Designing a small helical binder for a YqcI/YcgG family protein

A tryptophan near the start of a helix is the most distinctive residue of this site, offering a broad ring for a binder to lie against. The target is a YqcI/YcgG family protein from Alphaproteobacteria, and the binder is a 94-residue miniprotein. Every structure and binding outcome here comes from prediction, and none has been measured.

Target sequence: MQTSEPHPFAAAFGEFIANPDFPCVGAKSALARGGVKILAARDLTSAWNDLEIHSELVAWARAYRQNPGGFRSLAVVFATPGGLDEQQFEAALWARLQSLADKDAWKGLAPDPRVCADPDNPRFSLSFGGEAFFVVGLHPHASRPARRFAHPTLVFNLHDQFETLRREGRYERMRAAILARDEELAGSINPMLARHGEASEAAQYSGRAVGADWRPPFQDPRAA

Starting binder: MSREEMREAVKEALKLLREARKEFLKTVDEGGGVDPRIKDLVLSKVAELFGEEAARELEAYIREEDGKVSPDRFRELINDLIDYLEKVYELYFE

Folding the sequences together gives this model.
Amino acid sequence: MQTSEPHPFAAAFGEFIANPDFPCVGAKSALARGGVKILAARDLTSAWNDLEIHSELVAWARAYRQNPGGFRSLAVVFATPGGLDEQQFEAALWARLQSLADKDAWKGLAPDPRVCADPDNPRFSLSFGGEAFFVVGLHPHASRPARRFAHPTLVFNLHDQFETLRREGRYERMRAAILARDEELAGSINPMLARHGEASEAAQYSGRAVGADWRPPFQDPRAA
Amino acid sequence: MSREEMREAVKEALKLLREARKEFLKTVDEGGGVDPRIKDLVLSKVAELFGEEAARELEAYIREEDGKVSPDRFRELINDLIDYLEKVYELYFE
Repeated sequence: MQTSEPHPFAAAFGEFIANPDFPCVGAKSALARGGVKILAARDLTSAWNDLEIHSELVAWARAYRQNPGGFRSLAVVFATPGGLDEQQFEAALWARLQSLADKDAWKGLAPDPRVCADPDNPRFSLSFGGEAFFVVGLHPHASRPARRFAHPTLVFNLHDQFETLRREGRYERMRAAILARDEELAGSINPMLARHGEASEAAQYSGRAVGADWRPPFQDPRAA
Repeated sequence: MSREEMREAVKEALKLLREARKEFLKTVDEGGGVDPRIKDLVLSKVAELFGEEAARELEAYIREEDGKVSPDRFRELINDLIDYLEKVYELYFE
């Protein structure tokens, strides 16, 4: 049936959020606790969704700051493009993140002062709304099964959640479990997860295995 | 692009789109269809702001099954685009 649905952006937003078959990407336990929010978007390569995505990131950061605790993730699931290979997906992910960071800067928001804002620094973490995030990219052509999801997706995880686990002495046990699970699914050790803190966490965002000389294709618009 | 450069680009896009909407509505009030020049102007702005793929998707959306541009769907598109840019301006540049 040819739908008489409204403008594609309005219809796409409503349909993706309301679709009962919309796959939840993330840990089973986080979803079961209500800690995962899914935001539907159209095209990873387009800036059309940036206003809504950025507004949600700022609100997400604010909500966490007001009530820290619990593990929570914001997953932005894009309908397209499904055909990107790993290098193309990496480029699209970083272009989207660059565009969102520009919006953050336009609002006059500073990076999280607890992390390094210099993208050339191995301790760099990307910030929105004053909070650092760790971004997980998922897409249909990901080489690692743990990243292979039917739709291009950016999952935004607050960096402070992992720092809290480190302070509590629980981080390494969790990391070991994730590494072992990823190895079981893939049949080989994930070389990007096996690295300790010598490389920037940003090297892990897209899921593509990169060398030690990799630098994020990102220019911090908030540097002055 | 600097913040001020983007602010001016959004202002110019709004001015252009508001004029295009005015001309579109006048043509419809006079019993005409969607002027192809106005359609192309609006979709070119979509391509500039949101990419060629977005423009192609919206070009397909505004057409009826007979291939003609729907005035109702085009009105929705241009109103939504203007509303979106007004929100961008208010949120980031006011």

In the starting design, binder Phe50 and Leu81 rest against that tryptophan, target Trp48, and binder Tyr84 hydrogen bonds to its backbone. Binder Arg3, Met6, Tyr92 and Phe93 gather around target Trp106. Each variant makes its replacements in the baseline, meaning the best binder so far, and is compared with it.

Changing phenylalanine 93 to asparagine reduces predicted binding. Phe93, at the end of binder helix 4, lies against target Trp106, and with asparagine there the binder cannot be placed reliably. A small amide is probably a poor substitute for a ring against tryptophan. Phe93 stays.

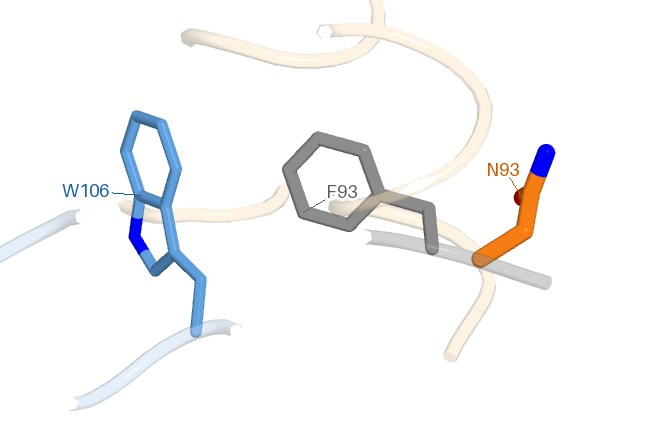
Phenylalanine 93 to asparagine beside target Trp106, with the old side chain gray, the new one orange and target residues blue. These views use one predicted model apiece and draw its polar contacts as dashes; the text goes by what most predictions agree on, which may be fewer bonds.

With tyrosine 84 to glutamine, predicted binding is greatly improved. This helix 4 position keeps its hydrogen bond to the backbone of target Trp48 but gives up contact with target Leu51. The binder shifts, bringing its Val46 against target Trp48 and its Glu57 and Leu58 against target Arg42. A slimmer, more flexible side chain may let the surrounding surface settle better. This variant becomes the baseline.

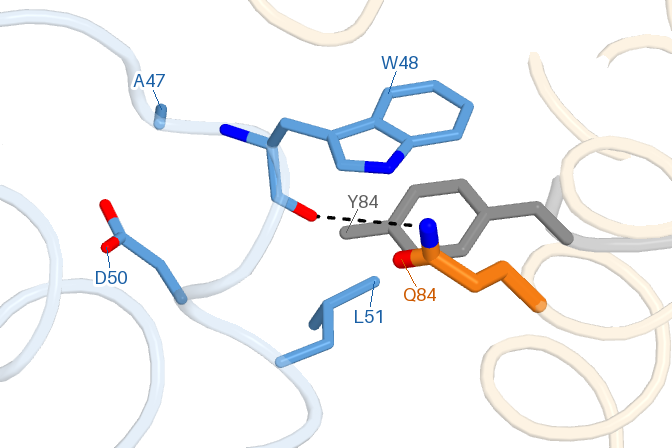
Tyrosine 84 to glutamine, with target Ala47, Trp48, Asp50 and Leu51.

Pairing glutamate 53 to threonine with leucine 81 to tyrosine sharply reduces predicted binding. On binder helix 3, Thr53 sits against target Thr45 and Ser46, which glutamate only grazes. On helix 4, Tyr81 meets target Trp48 as leucine does. These contacts do not explain the loss, and neither replacement is kept.

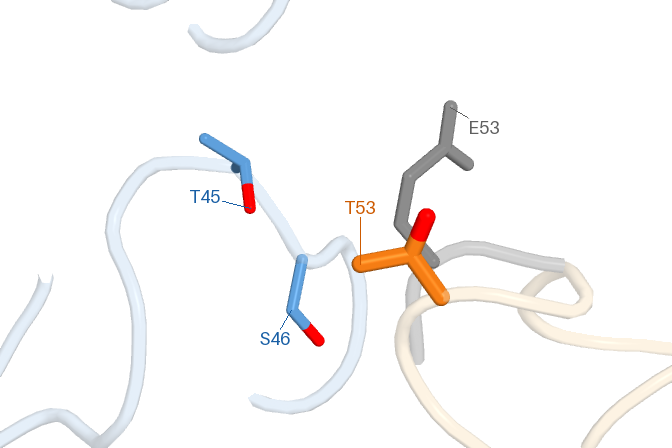
Glutamate 53 to threonine, with target Thr45 and Ser46.

Leucine 58 to tryptophan, together with tyrosine 92 to valine, leaves predicted binding much reduced. In the baseline, binder Leu58 on helix 3 touches target Arg42 and Trp48, while binder Tyr92 hydrogen bonds to target His54 and lies along target Lys103 and Lys107. The variant has no dependable placement. Valine lacks tyrosine's reach and hydroxyl, and tryptophan may crowd its neighbors, so either could be responsible. Both are dropped.

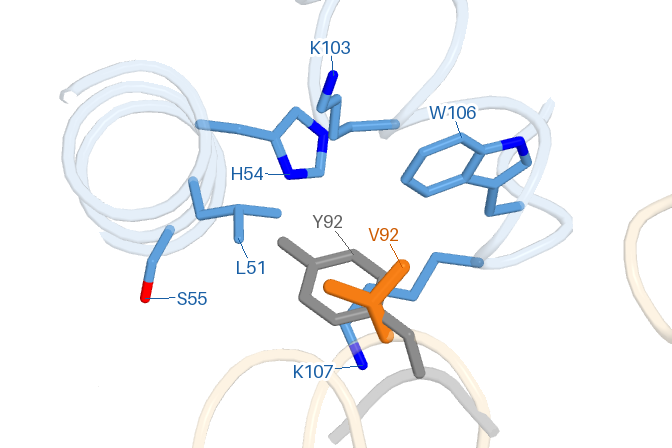
Tyrosine 92 to valine, overlaid on the baseline complex, with target His54, Lys103, Trp106 and Lys107.

Glutamate 53 to serine improves predicted binding. Where glutamate only brushes the target loop, serine hydrogen bonds to both the backbone and side chain of target Thr45. Binder Phe50 also gains a backbone-to-backbone hydrogen bond with target Ala47, and binder Gln84 and Lys87 reach target Leu51. A short hydroxyl side chain seems to suit this loop, and removing a negative charge near target Asp43 may help. Ser53 joins the baseline.

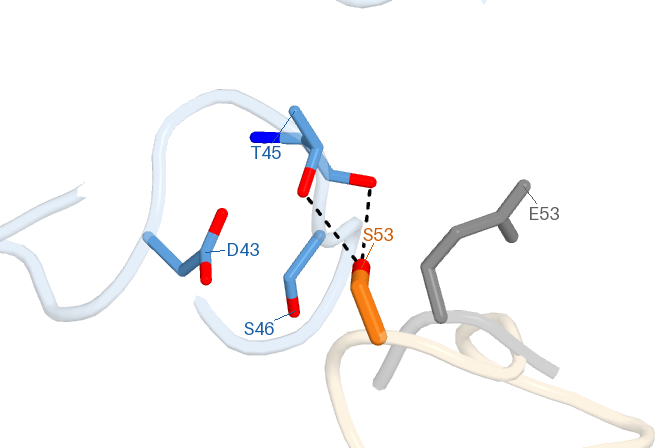
Glutamate 53 to serine, with target Asp43, Thr45 and Ser46.

When aspartate 80 to phenylalanine accompanies glutamine 84 to tyrosine, predicted binding is greatly reduced. Binder Asp80 hardly reaches target Met1 and Trp48, whereas both new rings on helix 4 press against Trp48. However, position 84 loses its hydrogen bond to that residue's backbone, and the binder shifts, breaking its bonds to target Ala47 and Thr45. The added nonpolar contact apparently does not repay these losses, and the baseline stands.

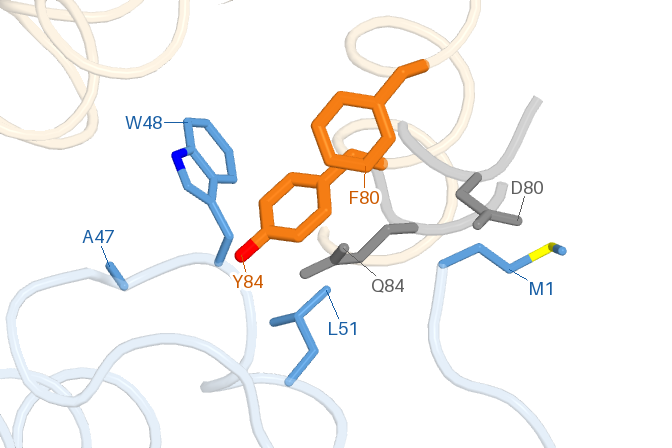
Aspartate 80 to phenylalanine and glutamine 84 to tyrosine, with target Met1, Ala47, Trp48 and Leu51.

A variant carrying phenylalanine 50 to histidine and leucine 58 to arginine shows strongly reduced predicted binding. The original residues both touch target Trp48. The binder now sits differently, with its His50 touching target Ala40 and hydrogen bonding to target Glu52, and its Arg58 reaching target Pro6 and Pro8. More polar side chains plausibly make a poorer cover for the tryptophan, though their separate effects are unknown. Neither is retained.

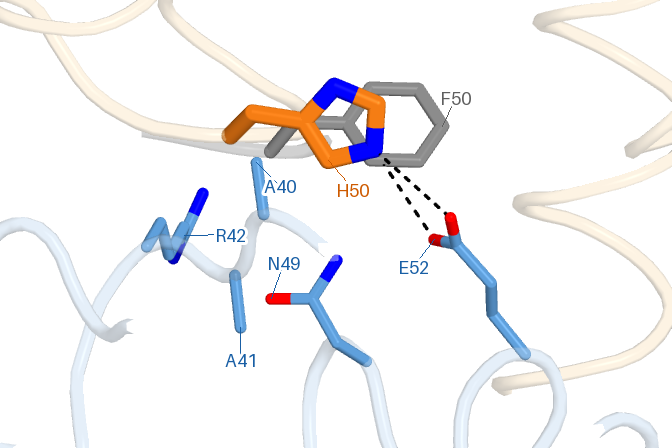
Phenylalanine 50 to histidine, with the binders superimposed near target Ala40, Arg42 and Glu52.

Combining phenylalanine 50 to tyrosine with glutamate 57 to lysine reduces predicted binding by a wide margin. On binder helix 2, Tyr50 preserves phenylalanine's contacts with target Ala47 and Trp48. On helix 3, the charge reversal trades a salt bridge with target Arg42 for one with target Asp43, adding a hydrogen bond to target Thr80. Binder Val46 and Leu77 leave target Trp48, and binder Gln84 leaves target Leu51. This looser packing may matter, but cannot be assigned to one replacement. The pair is discarded.

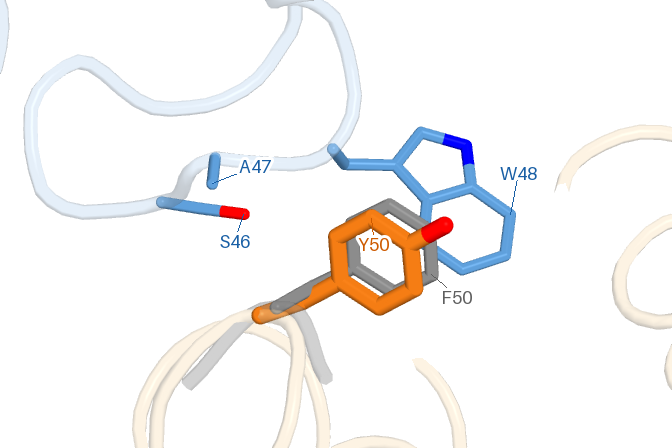
Phenylalanine 50 to tyrosine, with target Ser46, Ala47 and Trp48.

For glutamate 76 to phenylalanine, predicted binding is reduced. Glu76 on binder helix 4 touches target Met1, whereas the ring finds no consistent partner, and binder Gln84 loses contact with target Leu51. A polar residue probably suits this edge of the interface better, so Glu76 remains.

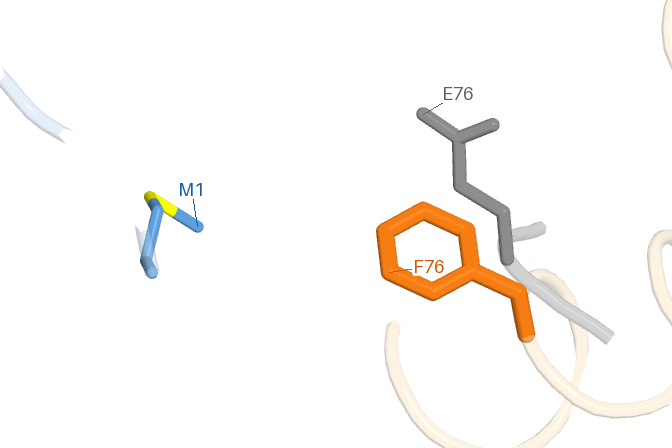
Glutamate 76 to phenylalanine, with target Met1.

Glutamate 76 to aspartate plus leucine 81 to arginine greatly reduces predicted binding. The original residues touch target Met1 and Trp48 respectively, and the variant's position is too uncertain to assign contacts. Putting a charge in place of leucine is the more drastic change, but the shorter acid may also contribute. Both are set aside.

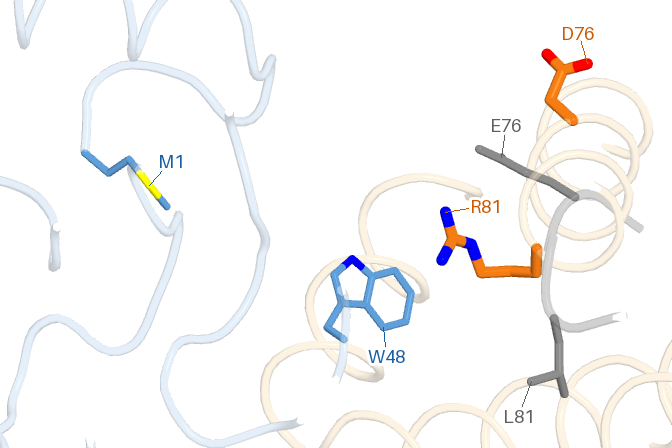
Glutamate 76 to aspartate and leucine 81 to arginine, with target Met1 and Trp48.

On changing alanine 54 to asparagine, predicted binding is sharply reduced. Ala54 on binder helix 3 just skims target Ser46, while asparagine rests against it and forms a hydrogen bond. Meanwhile binder Ser53 loses a hydrogen bond to target Thr45, and binder Glu57 and Leu77 lose their packing against target Arg42 and Trp48 respectively. The larger side chain may prop the surfaces apart, gaining one bond at its neighbors' expense. Alanine is kept.

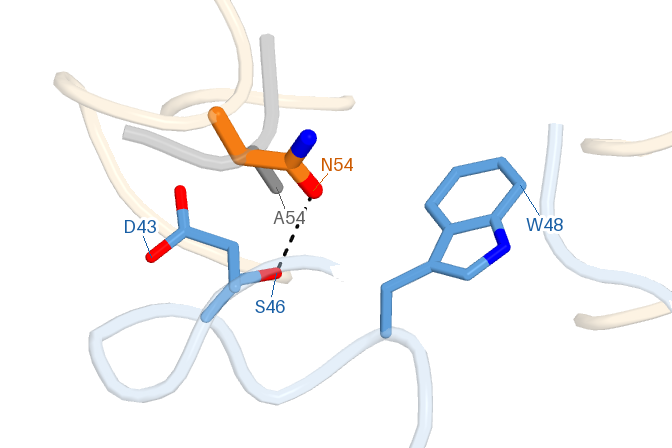
Alanine 54 to asparagine, with target Asp43, Ser46 and Trp48.

Leucine 81 to glutamate strongly reduces predicted binding. Leucine lies on target Trp48, whereas glutamate forms a salt bridge with target Arg42. The binder shifts, picking up contacts with target Leu51, Glu52 and Lys107 but losing hydrogen bonds to target Ala47 and Thr45. Leucine's fit against the ring appears to be worth more than the new charge pair, and Leu81 stays.

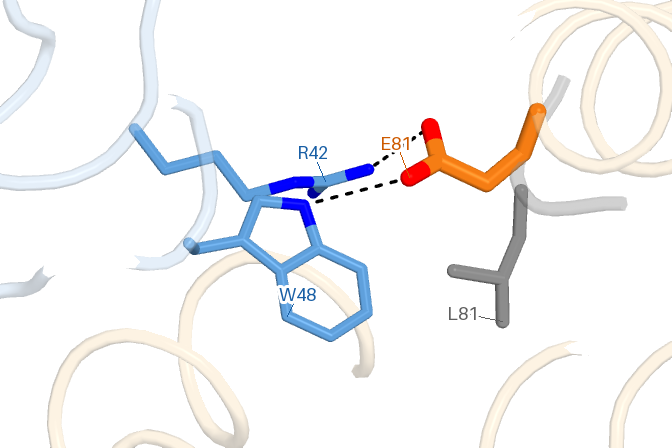
Leucine 81 to glutamate, with the binders superimposed near target Arg42 and Trp48.

Made alone, glutamine 84 to tyrosine leaves predicted binding greatly reduced. Binder Gln84 bonds to the backbone of target Trp48 and touches target Leu51, while the tyrosine variant yields no trustworthy arrangement. Tyrosine is therefore unfavorable even without phenylalanine at binder position 80, perhaps because its rigid ring fits poorly. The baseline keeps glutamine.

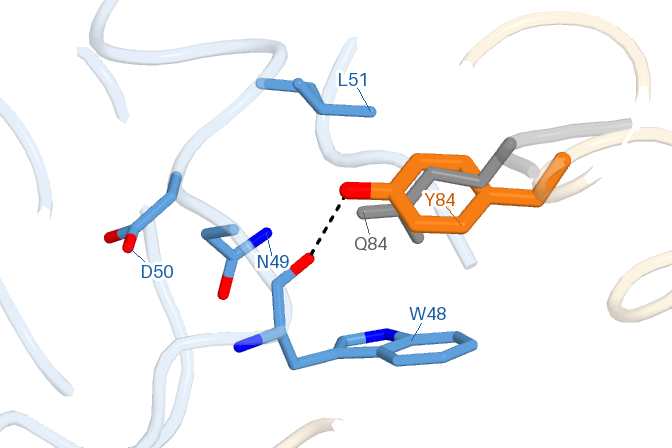
Glutamine 84 to tyrosine, with target Trp48, Asn49, Asp50 and Leu51.

With leucine 58 to phenylalanine and glutamine 84 to lysine, predicted binding is improved. Binder Phe58 keeps leucine's contacts with target Arg42 and Trp48 and extends to target Met1. Binder Lys84 gives up target Leu51 but retains the backbone bond to target Trp48, lies against that residue and forms a salt bridge with target Glu52. Elsewhere, binder Glu76 bonds to the backbone of target Met1 and binder Leu91 meets target Leu51, while binder Val46 and Leu77 leave target Trp48. The broader ring and the charge pair may both help, and they enter the baseline together.

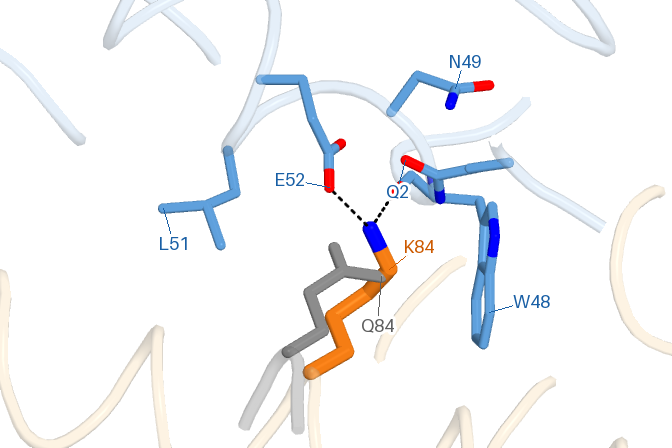
Glutamine 84 to lysine, with target Trp48, Leu51 and Glu52.

Making phenylalanine 50 to serine alongside lysine 84 to arginine reduces predicted binding greatly. The binder adopts a different placement, in which its Ser50 has none of phenylalanine's contacts with target Ala47 and Trp48. Binder Arg84 still pairs with target Glu52 but no longer holds target Trp48. Losing the ring is a plausible cause, although arginine is not tested alone. Neither replacement is carried forward.

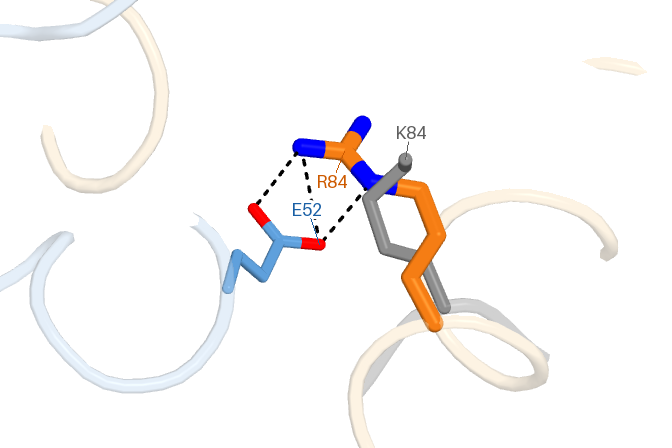
Lysine 84 to arginine, with the binders superimposed near target Glu52.

The best design overall carries glutamate 53 to serine, leucine 58 to phenylalanine and tyrosine 84 to lysine. Its predicted binding is greatly improved over the start, and its interface is modelled with confidence.

Final binder: MSREEMREAVKEALKLLREARKEFLKTVDEGGGVDPRIKDLVLSKVAELFGESAAREFEAYIREEDGKVSPDRFRELINDLIDKLEKVYELYFE

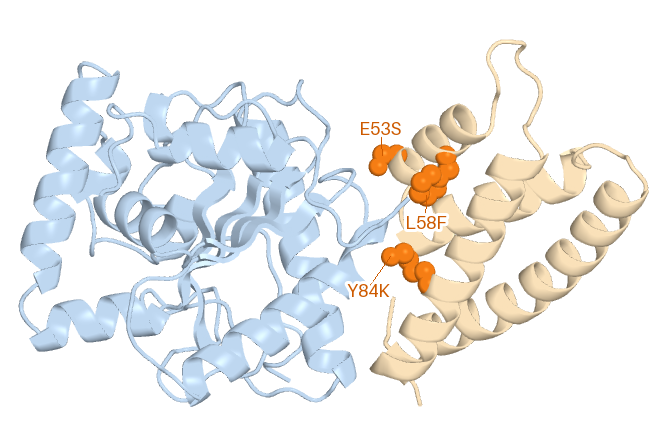
The whole final complex, with the target pale blue, the binder pale orange and side chains that differ from the start as orange spheres.

The predictions favor a binder that surrounds target Trp48 with nonpolar side chains, here Phe50, Phe58 and Leu81. At binder position 84 they favor a flexible hydrogen bond donor for that tryptophan's backbone, either glutamine or lysine, the latter tested only with Phe58 and also pairing with target Glu52. Along the target loop from Arg42 to Ser46, the preferred binder residues are a small hydroxyl at 53, alanine at 54 and an acid at 57. Around target Trp106 and His54, the favored designs keep the binder's aromatic Phe93 and Tyr92.

Single replacements in the binder argue against tyrosine at 84, glutamate at 81, asparagine at 54 or 93, and phenylalanine at 76. Paired replacements suggest, less firmly, avoiding more polar residues at 50 and 58 or a positive charge at 57. Above all, the predictions disfavor gaining a local contact at the cost of the hydrogen bonds to target Thr45, Ala47 and Trp48.